The target is uroporphyrinogen-III decarboxylase from Oceanobacillus polygoni.

Target sequence: MDMKENPALFKQALDVITETTVNFVEANVNADVDGFFFATQCATTELLTEEECKEFGVSYDLKVIESYNQATFLNIAHMHGDRIMFDLIEKYPVNVLNWHDRWVSPSLAEARSKTDKCLLGGIRELVAP

Starting minibinder: GSIFIPPSPEDLRDMLSELPEPLKEAVEQGKSEAKLLVFGDDPDDPRVYTISFDDDGDVIEVR

The two are predicted to dock like this:
């Protein structure tokens, strides 16, 4: 479904997906989950413009995160992709930011100047193949 | 084209060994474990890991 061809219908689909995800998340909080590793897929200009991410990504991501973040203490937002919109995602209401800092800007040093959140860099699995 | 691959227990252990701050707060509240749900590419098989940590907030095990 192309968000440019029929944005209202695309947003209806996003609403359904988001509500399903919220129900799933709430069920797991009720089952004593203490945190979530949330991988946003809208954070990269590889797939979306910044305007598209704001319109079709951020508000739906926030709905999911806000359904659990007050009840959990280990909340990680993973920014997936080659050209991440760090300035946009670092504002998410989580306490940990995660991305592949050794291959994707910003570096940990650059990110430290932009946010007080806990920063979690890349992991060894990405060098193994 | 990148594809998200959920981290393994070993990857989480390595990753979280550099992240003591939220775990230190949990230790102050008397916790020694935390359950972390990792969203994967299969919503019907979510990955929930139990993270064990010591009194300093250092990760001991992910299972």
């Amino acid at each position: 479904m192309d968000m440019k061809e029929n944005p209202a219908l695309f947003k209806q689909a996003l609403d359904v997906i988001t509500e399903t995800t919220v129900n799933f998340v709430e069920a797991n909080v009720n089952a004593d989950v203490d945190g979530f590793f949330f991988a946003t897929q809208c954070a990269t200009t590889e797939l979306l413009t910044e305007e598209e991410c704001k319109e079709f990504g951020v508000s739906y991501d926030l709905k999911v995160i806000e359904s659990y973040n007050q009840a959990t203490f280990l909340n990680i937002a993973h920014m997936h992709g080659d050209r991440i919109m760090f300035d946009l995602i670092e504002k998410y209401p989580v306490n940990v930011l995660n991305w592949h800092d050794r291959w994707v800007s910003p570096s940990l040093a650059e990110a430290r100047s932009k946010t007080d959140k806990c920063l979690l860099g890349g992991i060894r699995e990405l060098v193994a193949p | 084209g990148s594809i998200f691959i959920p981290p393994s227990p070993e990857d989480l252990r390595d990753m979280l060994s550099e992240l003591p701050e939220p775990l230190k707060e949990a230790v102050e509240q008397g916790k020694s474990e935390a359950k972390l749900l990792v969203f994967g590419d299969d919503p019907d098989d979510p990955r929930v890991y139990t993270i064990s940590f010591d009194d300093d907030g250092d990760v001991i095990e992910v299972r």

Every structure and outcome described here comes from computation, and none has been measured in the lab.

## L36F in the first strand

What happens when L36F puts an aromatic ring on the binder's first strand? Predicted binding stays about the same, and the starting design remains the template, the sequence on which the next variant is built.

L36 rests against the target's G35, F36, L74 and I76. Phenylalanine keeps those neighbors and also reaches target F37. This greasy patch seems to accept either hydrophobic side chain without rewarding the extra bulk.

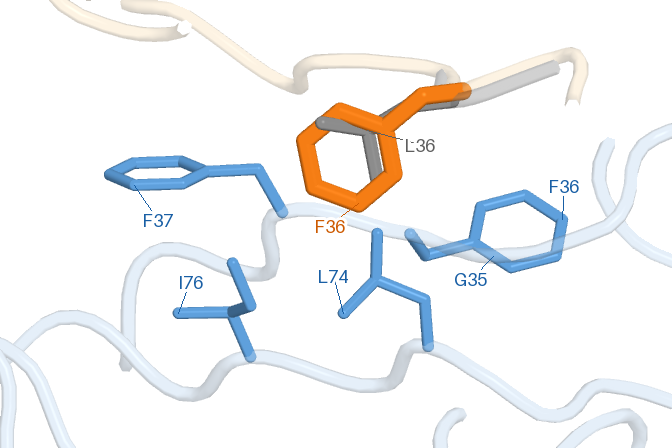
L36F beside target G35, F36, F37, L74 and I76, with the old side chain in gray, the new one in orange and the target's residues in blue. Throughout, dashed lines are the polar contacts of just the one model drawn; some don't hold up in repeat predictions, and the text doesn't count them.

## V38K, two residues along

How does the same strand respond to a charge, with V38K? The edit is predicted to impair binding and is dropped.

Both side chains touch target F37, and neighboring binder residues even gain contacts, so the contacts alone don't explain the result. Plausibly, the branched, strand-loving valine suits a spot beside an aromatic ring better than a flexible, charged lysine.

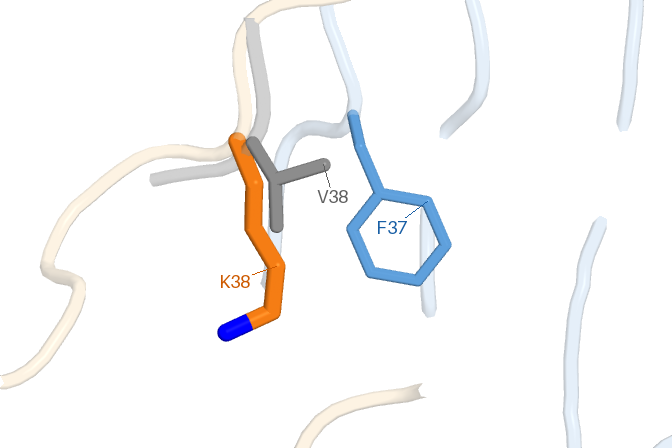
V38K next to target F37.

## I3P near the N-terminus

What does I3P do in the binder's opening loop? This variant is superior by the score and becomes the template.

I3 only grazes target H80, whereas P3 makes a backbone hydrogen bond to it. Proline restricts the backbone and may hold the loop in a suitable shape for that bond. Farther away, the binder's P22 gains contact with target F73 and V96, and its L23 with target L74.

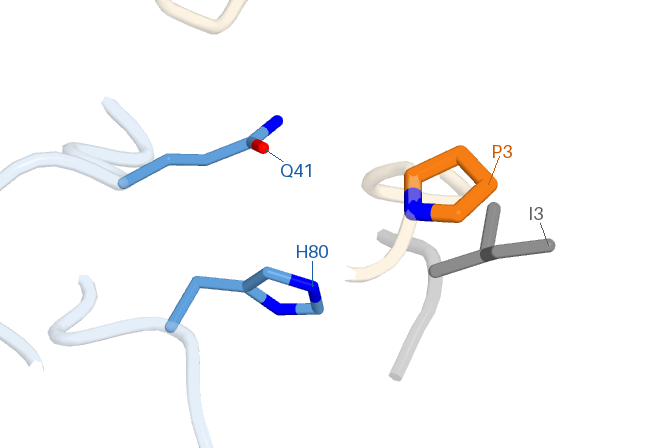
I3P with target Q41 and H80.

## A26S with I51R

What comes of pairing A26S in the second helix with I51R in the second strand? The variant is expected to be a far weaker binder, and neither edit is kept.

In the template, A26 leans on target F73 and I51 lightly brushes target L74. The variant cannot be placed reliably on the target, so there are no new contacts to read. Added polarity may disturb this hydrophobic region or the binder's own fold, and either edit could be responsible.

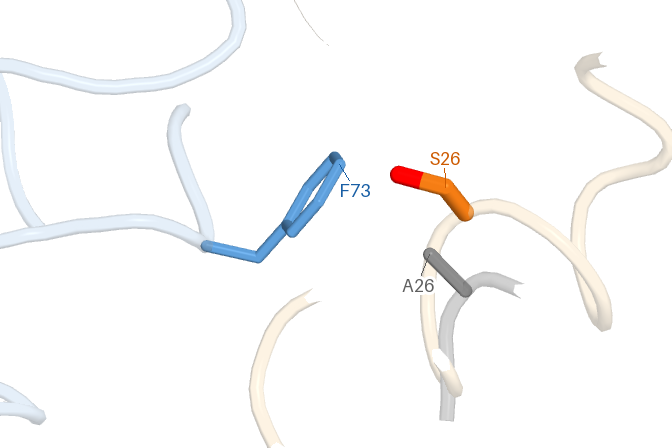
A26S beside target F73.

## L23E with D41H

How do L23E in the second helix and D41H in the loop after the first strand fare? Together they are computed to be unfavorable, so the template stands.

Glutamate gives up the hydrophobic contact that L23 makes with target L74. Histidine replaces a like-charge encounter with target D61 by a hydrogen bond and touches target F38, but it loses the bonds to target A39 and Q41. The losses at either site may outweigh that relief.

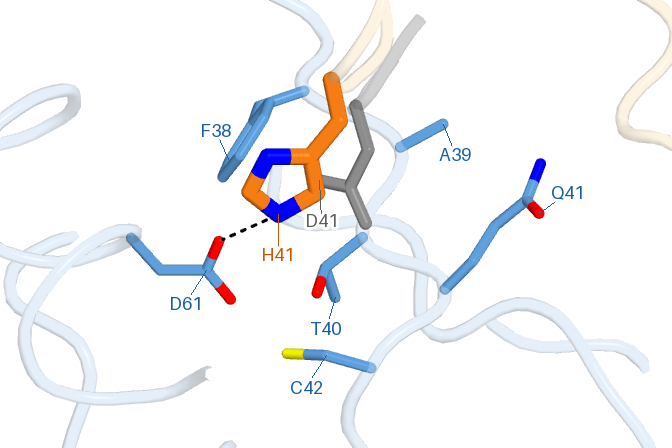
D41H among target F38, A39, T40, Q41 and D61.

## E33Q in the first strand

Does removing a charge with E33Q matter? The computed effect is negligible, and the template keeps E33.

Either residue only skims target D34. Two nearby acids can repel each other, but this pair is probably too loosely associated for that to count for much.

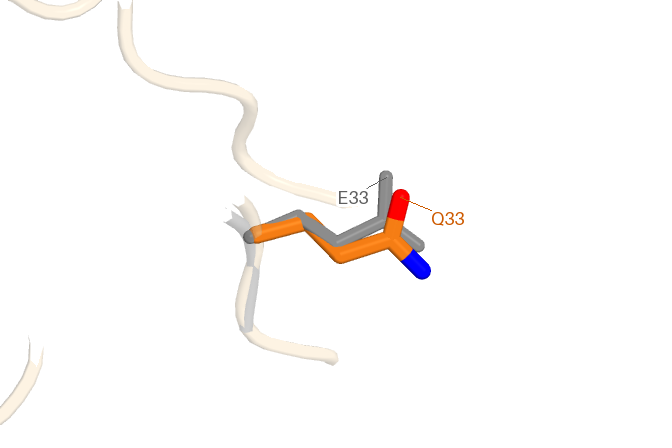
E33Q, with no target residue close enough to be drawn.

## P20M between the helices

What if P20M swaps a rigid loop residue for a flexible one? The result is inferior by the score, and proline stays.

P20 sits at the fringe of target L74, V96 and C118, while methionine finds no lasting partner. The binder's P22 also loses target F73, N95 and V96, which suggests that P20 helps position the start of the second helix.

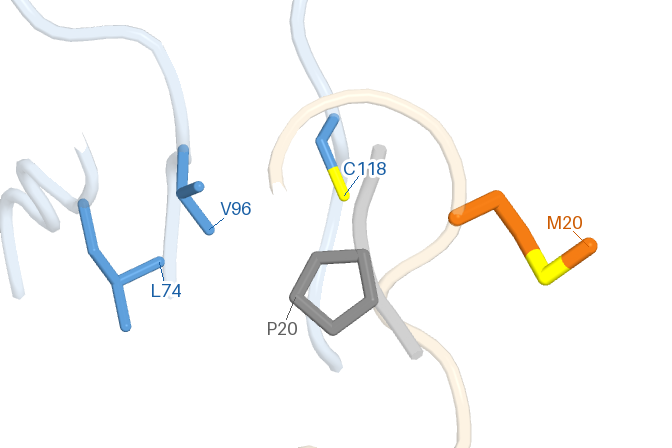
P20M near target L74, V96 and C118.

## M15H with E21M

What follows from an edit in each helix, M15H and E21M? The pair is predicted to impair binding and is set aside.

H15 settles against target L120, which M15 only brushes in this template, and position 21 stays marginal to target C118. Meanwhile the binder's P22 and L23 lose contacts with target F73, V96 and L74. That loosening may be the cost, though it can't be assigned to one edit.

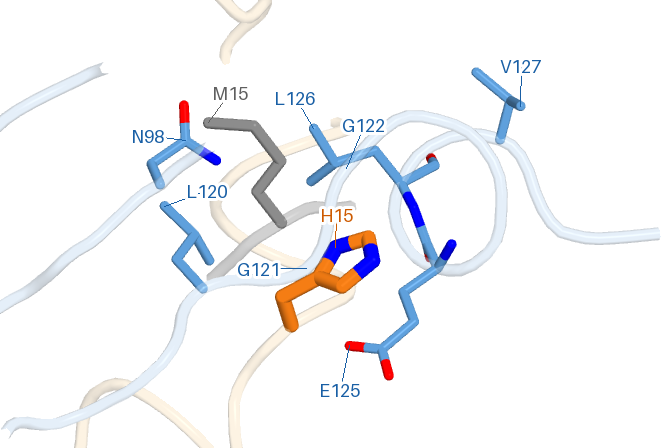
M15H with target N98, L120, G121 and nearby loop residues.

## P22I with L37V

How about P22I in the second helix together with L37V in the first strand? Expected binding is essentially unchanged, and so is the template.

V37 preserves the backbone hydrogen bonds to target G35 and F37, stays against target F24, N28 and F36, and adds target V33. I22 trades the target's F73, N95 and V96 for its C118. A gain and a loss may be cancelling, or both edits may matter little.

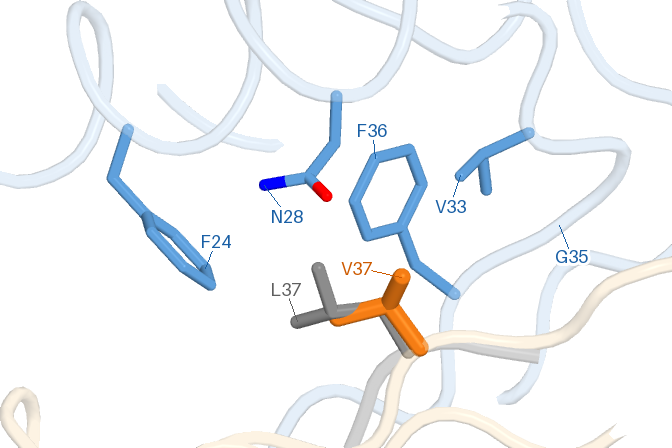
L37V amid target F24, N28, V33, G35 and F36.

## P7L with E21L

What do two leucines bring, P7L in the opening loop and E21L in the second helix? This variant is expected to be a weaker binder and is not carried forward.

L7 still touches target F37, but L21 has no stable contact and the binder shifts. Its S2 loses a backbone hydrogen bond to target H80, and its F4 leaves target F37 and A39. P7 may be what organizes this loop, although the paired edit leaves that uncertain.

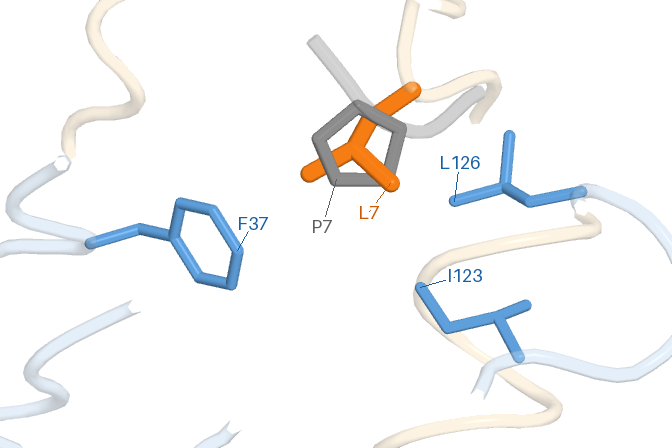
P7L near target F37, I123 and L126.

## E33Q with L37V

What happens when two earlier strand edits, E33Q and L37V, meet? The combination is predicted to improve binding, and both enter the template.

Q33 remains at the edge of target D34, and V37 again adds target V33 with the strand pairing intact. This time the binder retains P22, which gains target C118. Valine's preference for strands may help, but L37V is never tested alone, so the credit belongs to the pair.

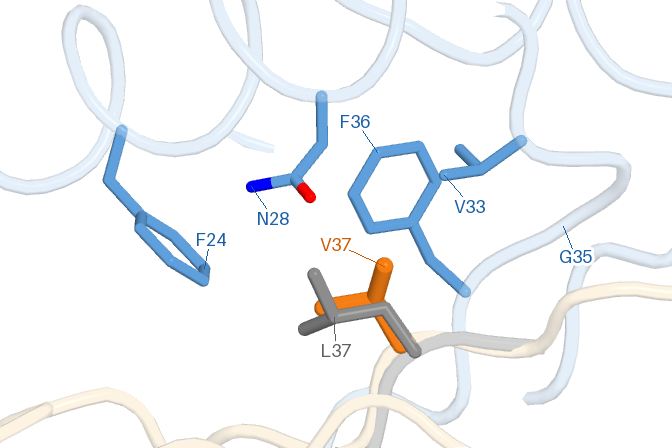
L37V surrounded by target F24, N28, V33, G35 and F36.

## M15G, L23V and P43L

Where do M15G in the first helix, L23V in the second and P43L in the loop after the first strand lead? The trio is computed to be favorable and forms the new template.

P43 scarcely reaches the target, whereas L43 lies against T20, T21 and F24 on a target helix. V23 keeps leucine's contacts with target F73 and L74. G15 gives up methionine's close fit with target F37, L120 and I123, yet new hydrogen bonds link binder S2 to target E125 and binder D11 to the backbone of target R124. This variant alone can't apportion the gain.

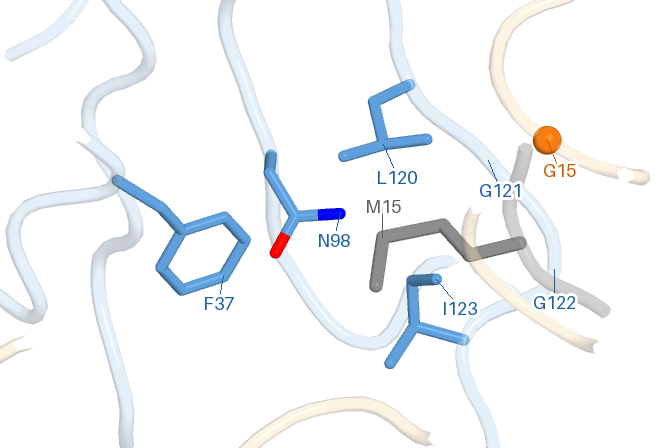
M15G with target F37, N98 and L120 through I123.

## G15M in the first helix

What does putting methionine back, with G15M alone, reveal? The reversal is inferior by the score, so glycine stays.

M15 regains target F37, but the hydrogen bonds to target E125 and R124 disappear, as does the contact between binder P7 and target I123. Glycine itself is therefore preferred in this template, perhaps because it leaves room for that target loop to approach the binder.

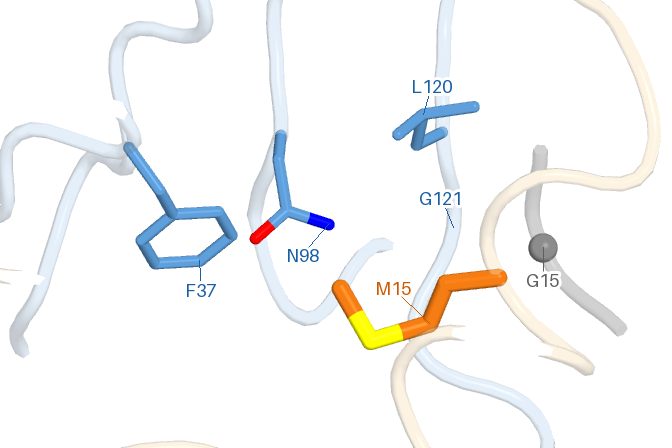
G15M beside target F37, N98, L120 and G121.

## L19H with L36K

How does the binder take L19H between the helices and L36K in the first strand? The edits are predicted to impair binding severely, and both are discarded.

Position 19 stays peripheral, near target C118. K36 abandons the target's F36, F37, L74 and I76, instead touching its V33 and pairing with the backbone of its D34 and G35. The binder shifts, and its opening loop loses contacts with target H80 and E125. The cost of burying a charge is a likely cause, though H19 may contribute.

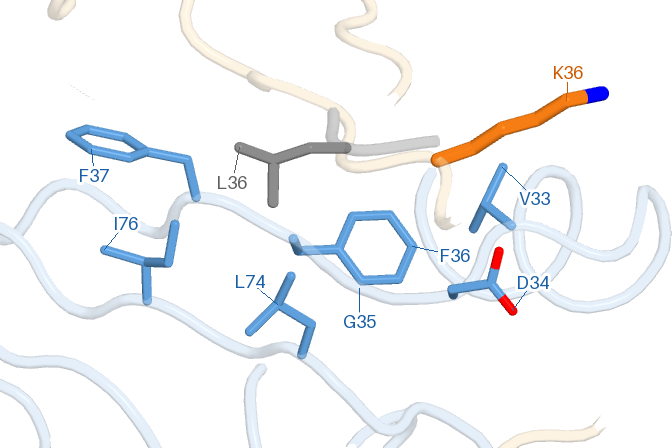
L36K with target V33 through F37, L74 and I76.

## A26E in the second helix

What does a longer, charged side chain do in A26E? The variant is about level by the score, and the template keeps alanine.

E26 still meets target F73, presumably through its nonpolar stem, while binder K31 loses touch with that ring. Position 26 can evidently hold a polar residue, which cautions against blaming A26S alone for the earlier result with I51R.

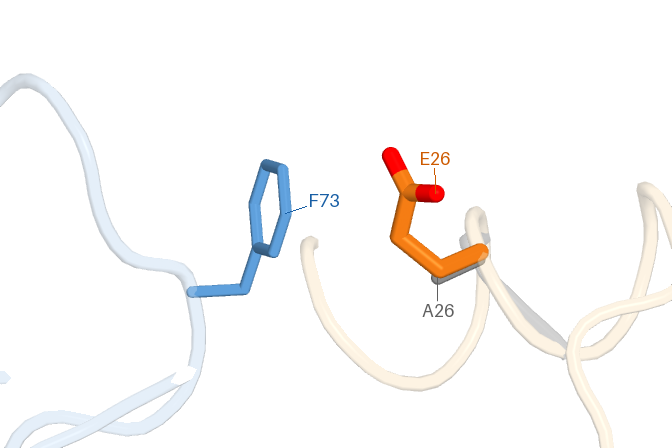
A26E next to target F73.

## D11E with L36F

What is the effect of two conservative edits, D11E in the first helix and L36F in the first strand? They are computed to be unfavorable, and the template is unchanged.

D11 lies against target R124 and forms a salt bridge with it. E11 keeps the hydrogen bond to that residue's backbone but loses the bridge. Binder F36 has the same partners as L36, and that edit makes little difference in the starting design, so suspicion falls on glutamate's extra length, without proof.

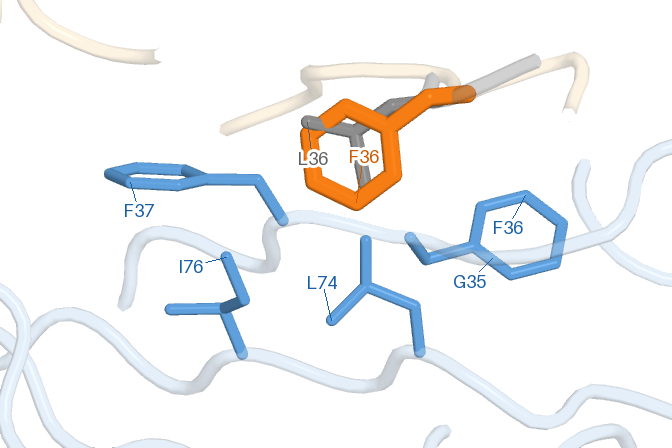
L36F against target G35, F36, F37, L74 and I76.

## D41N after the first strand

Does turning a loop acid into an amide with D41N change things? Predicted binding hardly moves, and the edit is not adopted.

In this template D41 makes only glancing contact with target A39 and Q41. N41 touches target F38 and forms hydrogen bonds with target T21 and Q41. The contacts don't explain why these additions bring no gain.

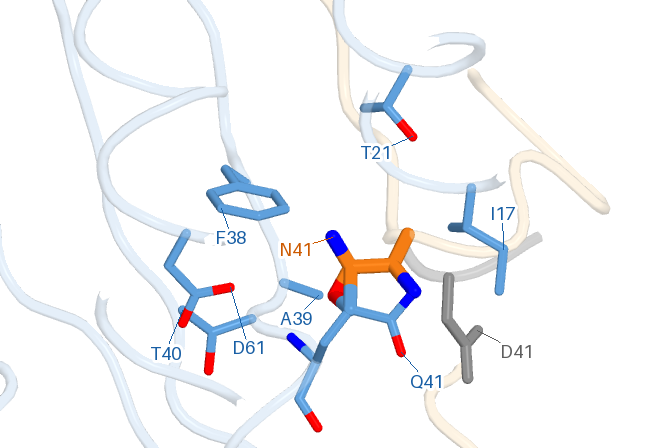
D41N among target T21, F38, A39, Q41 and D61.

## What this target wants

The best design carries I3P, M15G, L23V, E33Q, L37V and P43L. It has a confidently modelled interface and is expected to be a far stronger binder than the starting design.

Final sequence: GSPFIPPSPEDLRDGLSELPEPVKEAVEQGKSQAKLVVFGDDLDDPRVYTISFDDDGDVIEVR

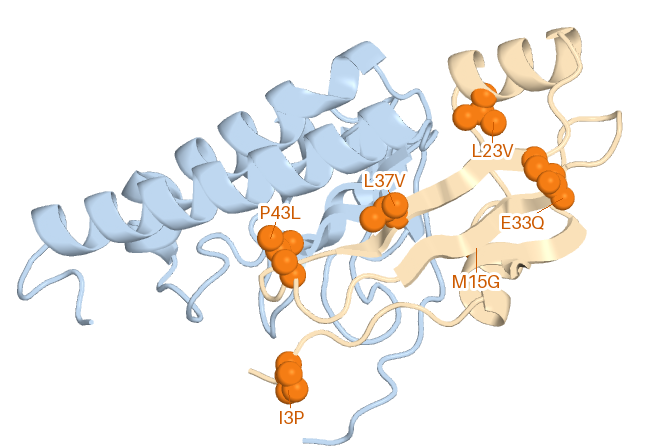
The final complex, with the target in pale blue, the binder in pale orange and side chains that differ from the start as orange spheres.

The predictions favor a binder strand, K35 to F39, whose backbone pairs with the target between D34 and A39. Its central side chains are best kept hydrophobic: leucine or phenylalanine at 36 toward target L74 and I76, valine at 37 and 38, and F39 against target F24 and F38. Beside the strand, binder L43 covers the target helix at T20 to F24, and binder V23 covers target F73 and L74, though those two edits arrive as part of a group.

Elsewhere, shape appears to count. The favored binder has prolines at 3, 7 and 20, with F4 near target H78 and H80, glycine at 15, and a short acid at 11 facing target R124. Binder positions 26, 33 and 41 tolerate the single edits tried there.

The predictions argue against lysine at binder position 38 and methionine at 15 or 20. With less certainty, since the edits come in pairs, they also discourage charges at 23, 36 and 51, where the binder otherwise offers hydrophobic side chains near target L74.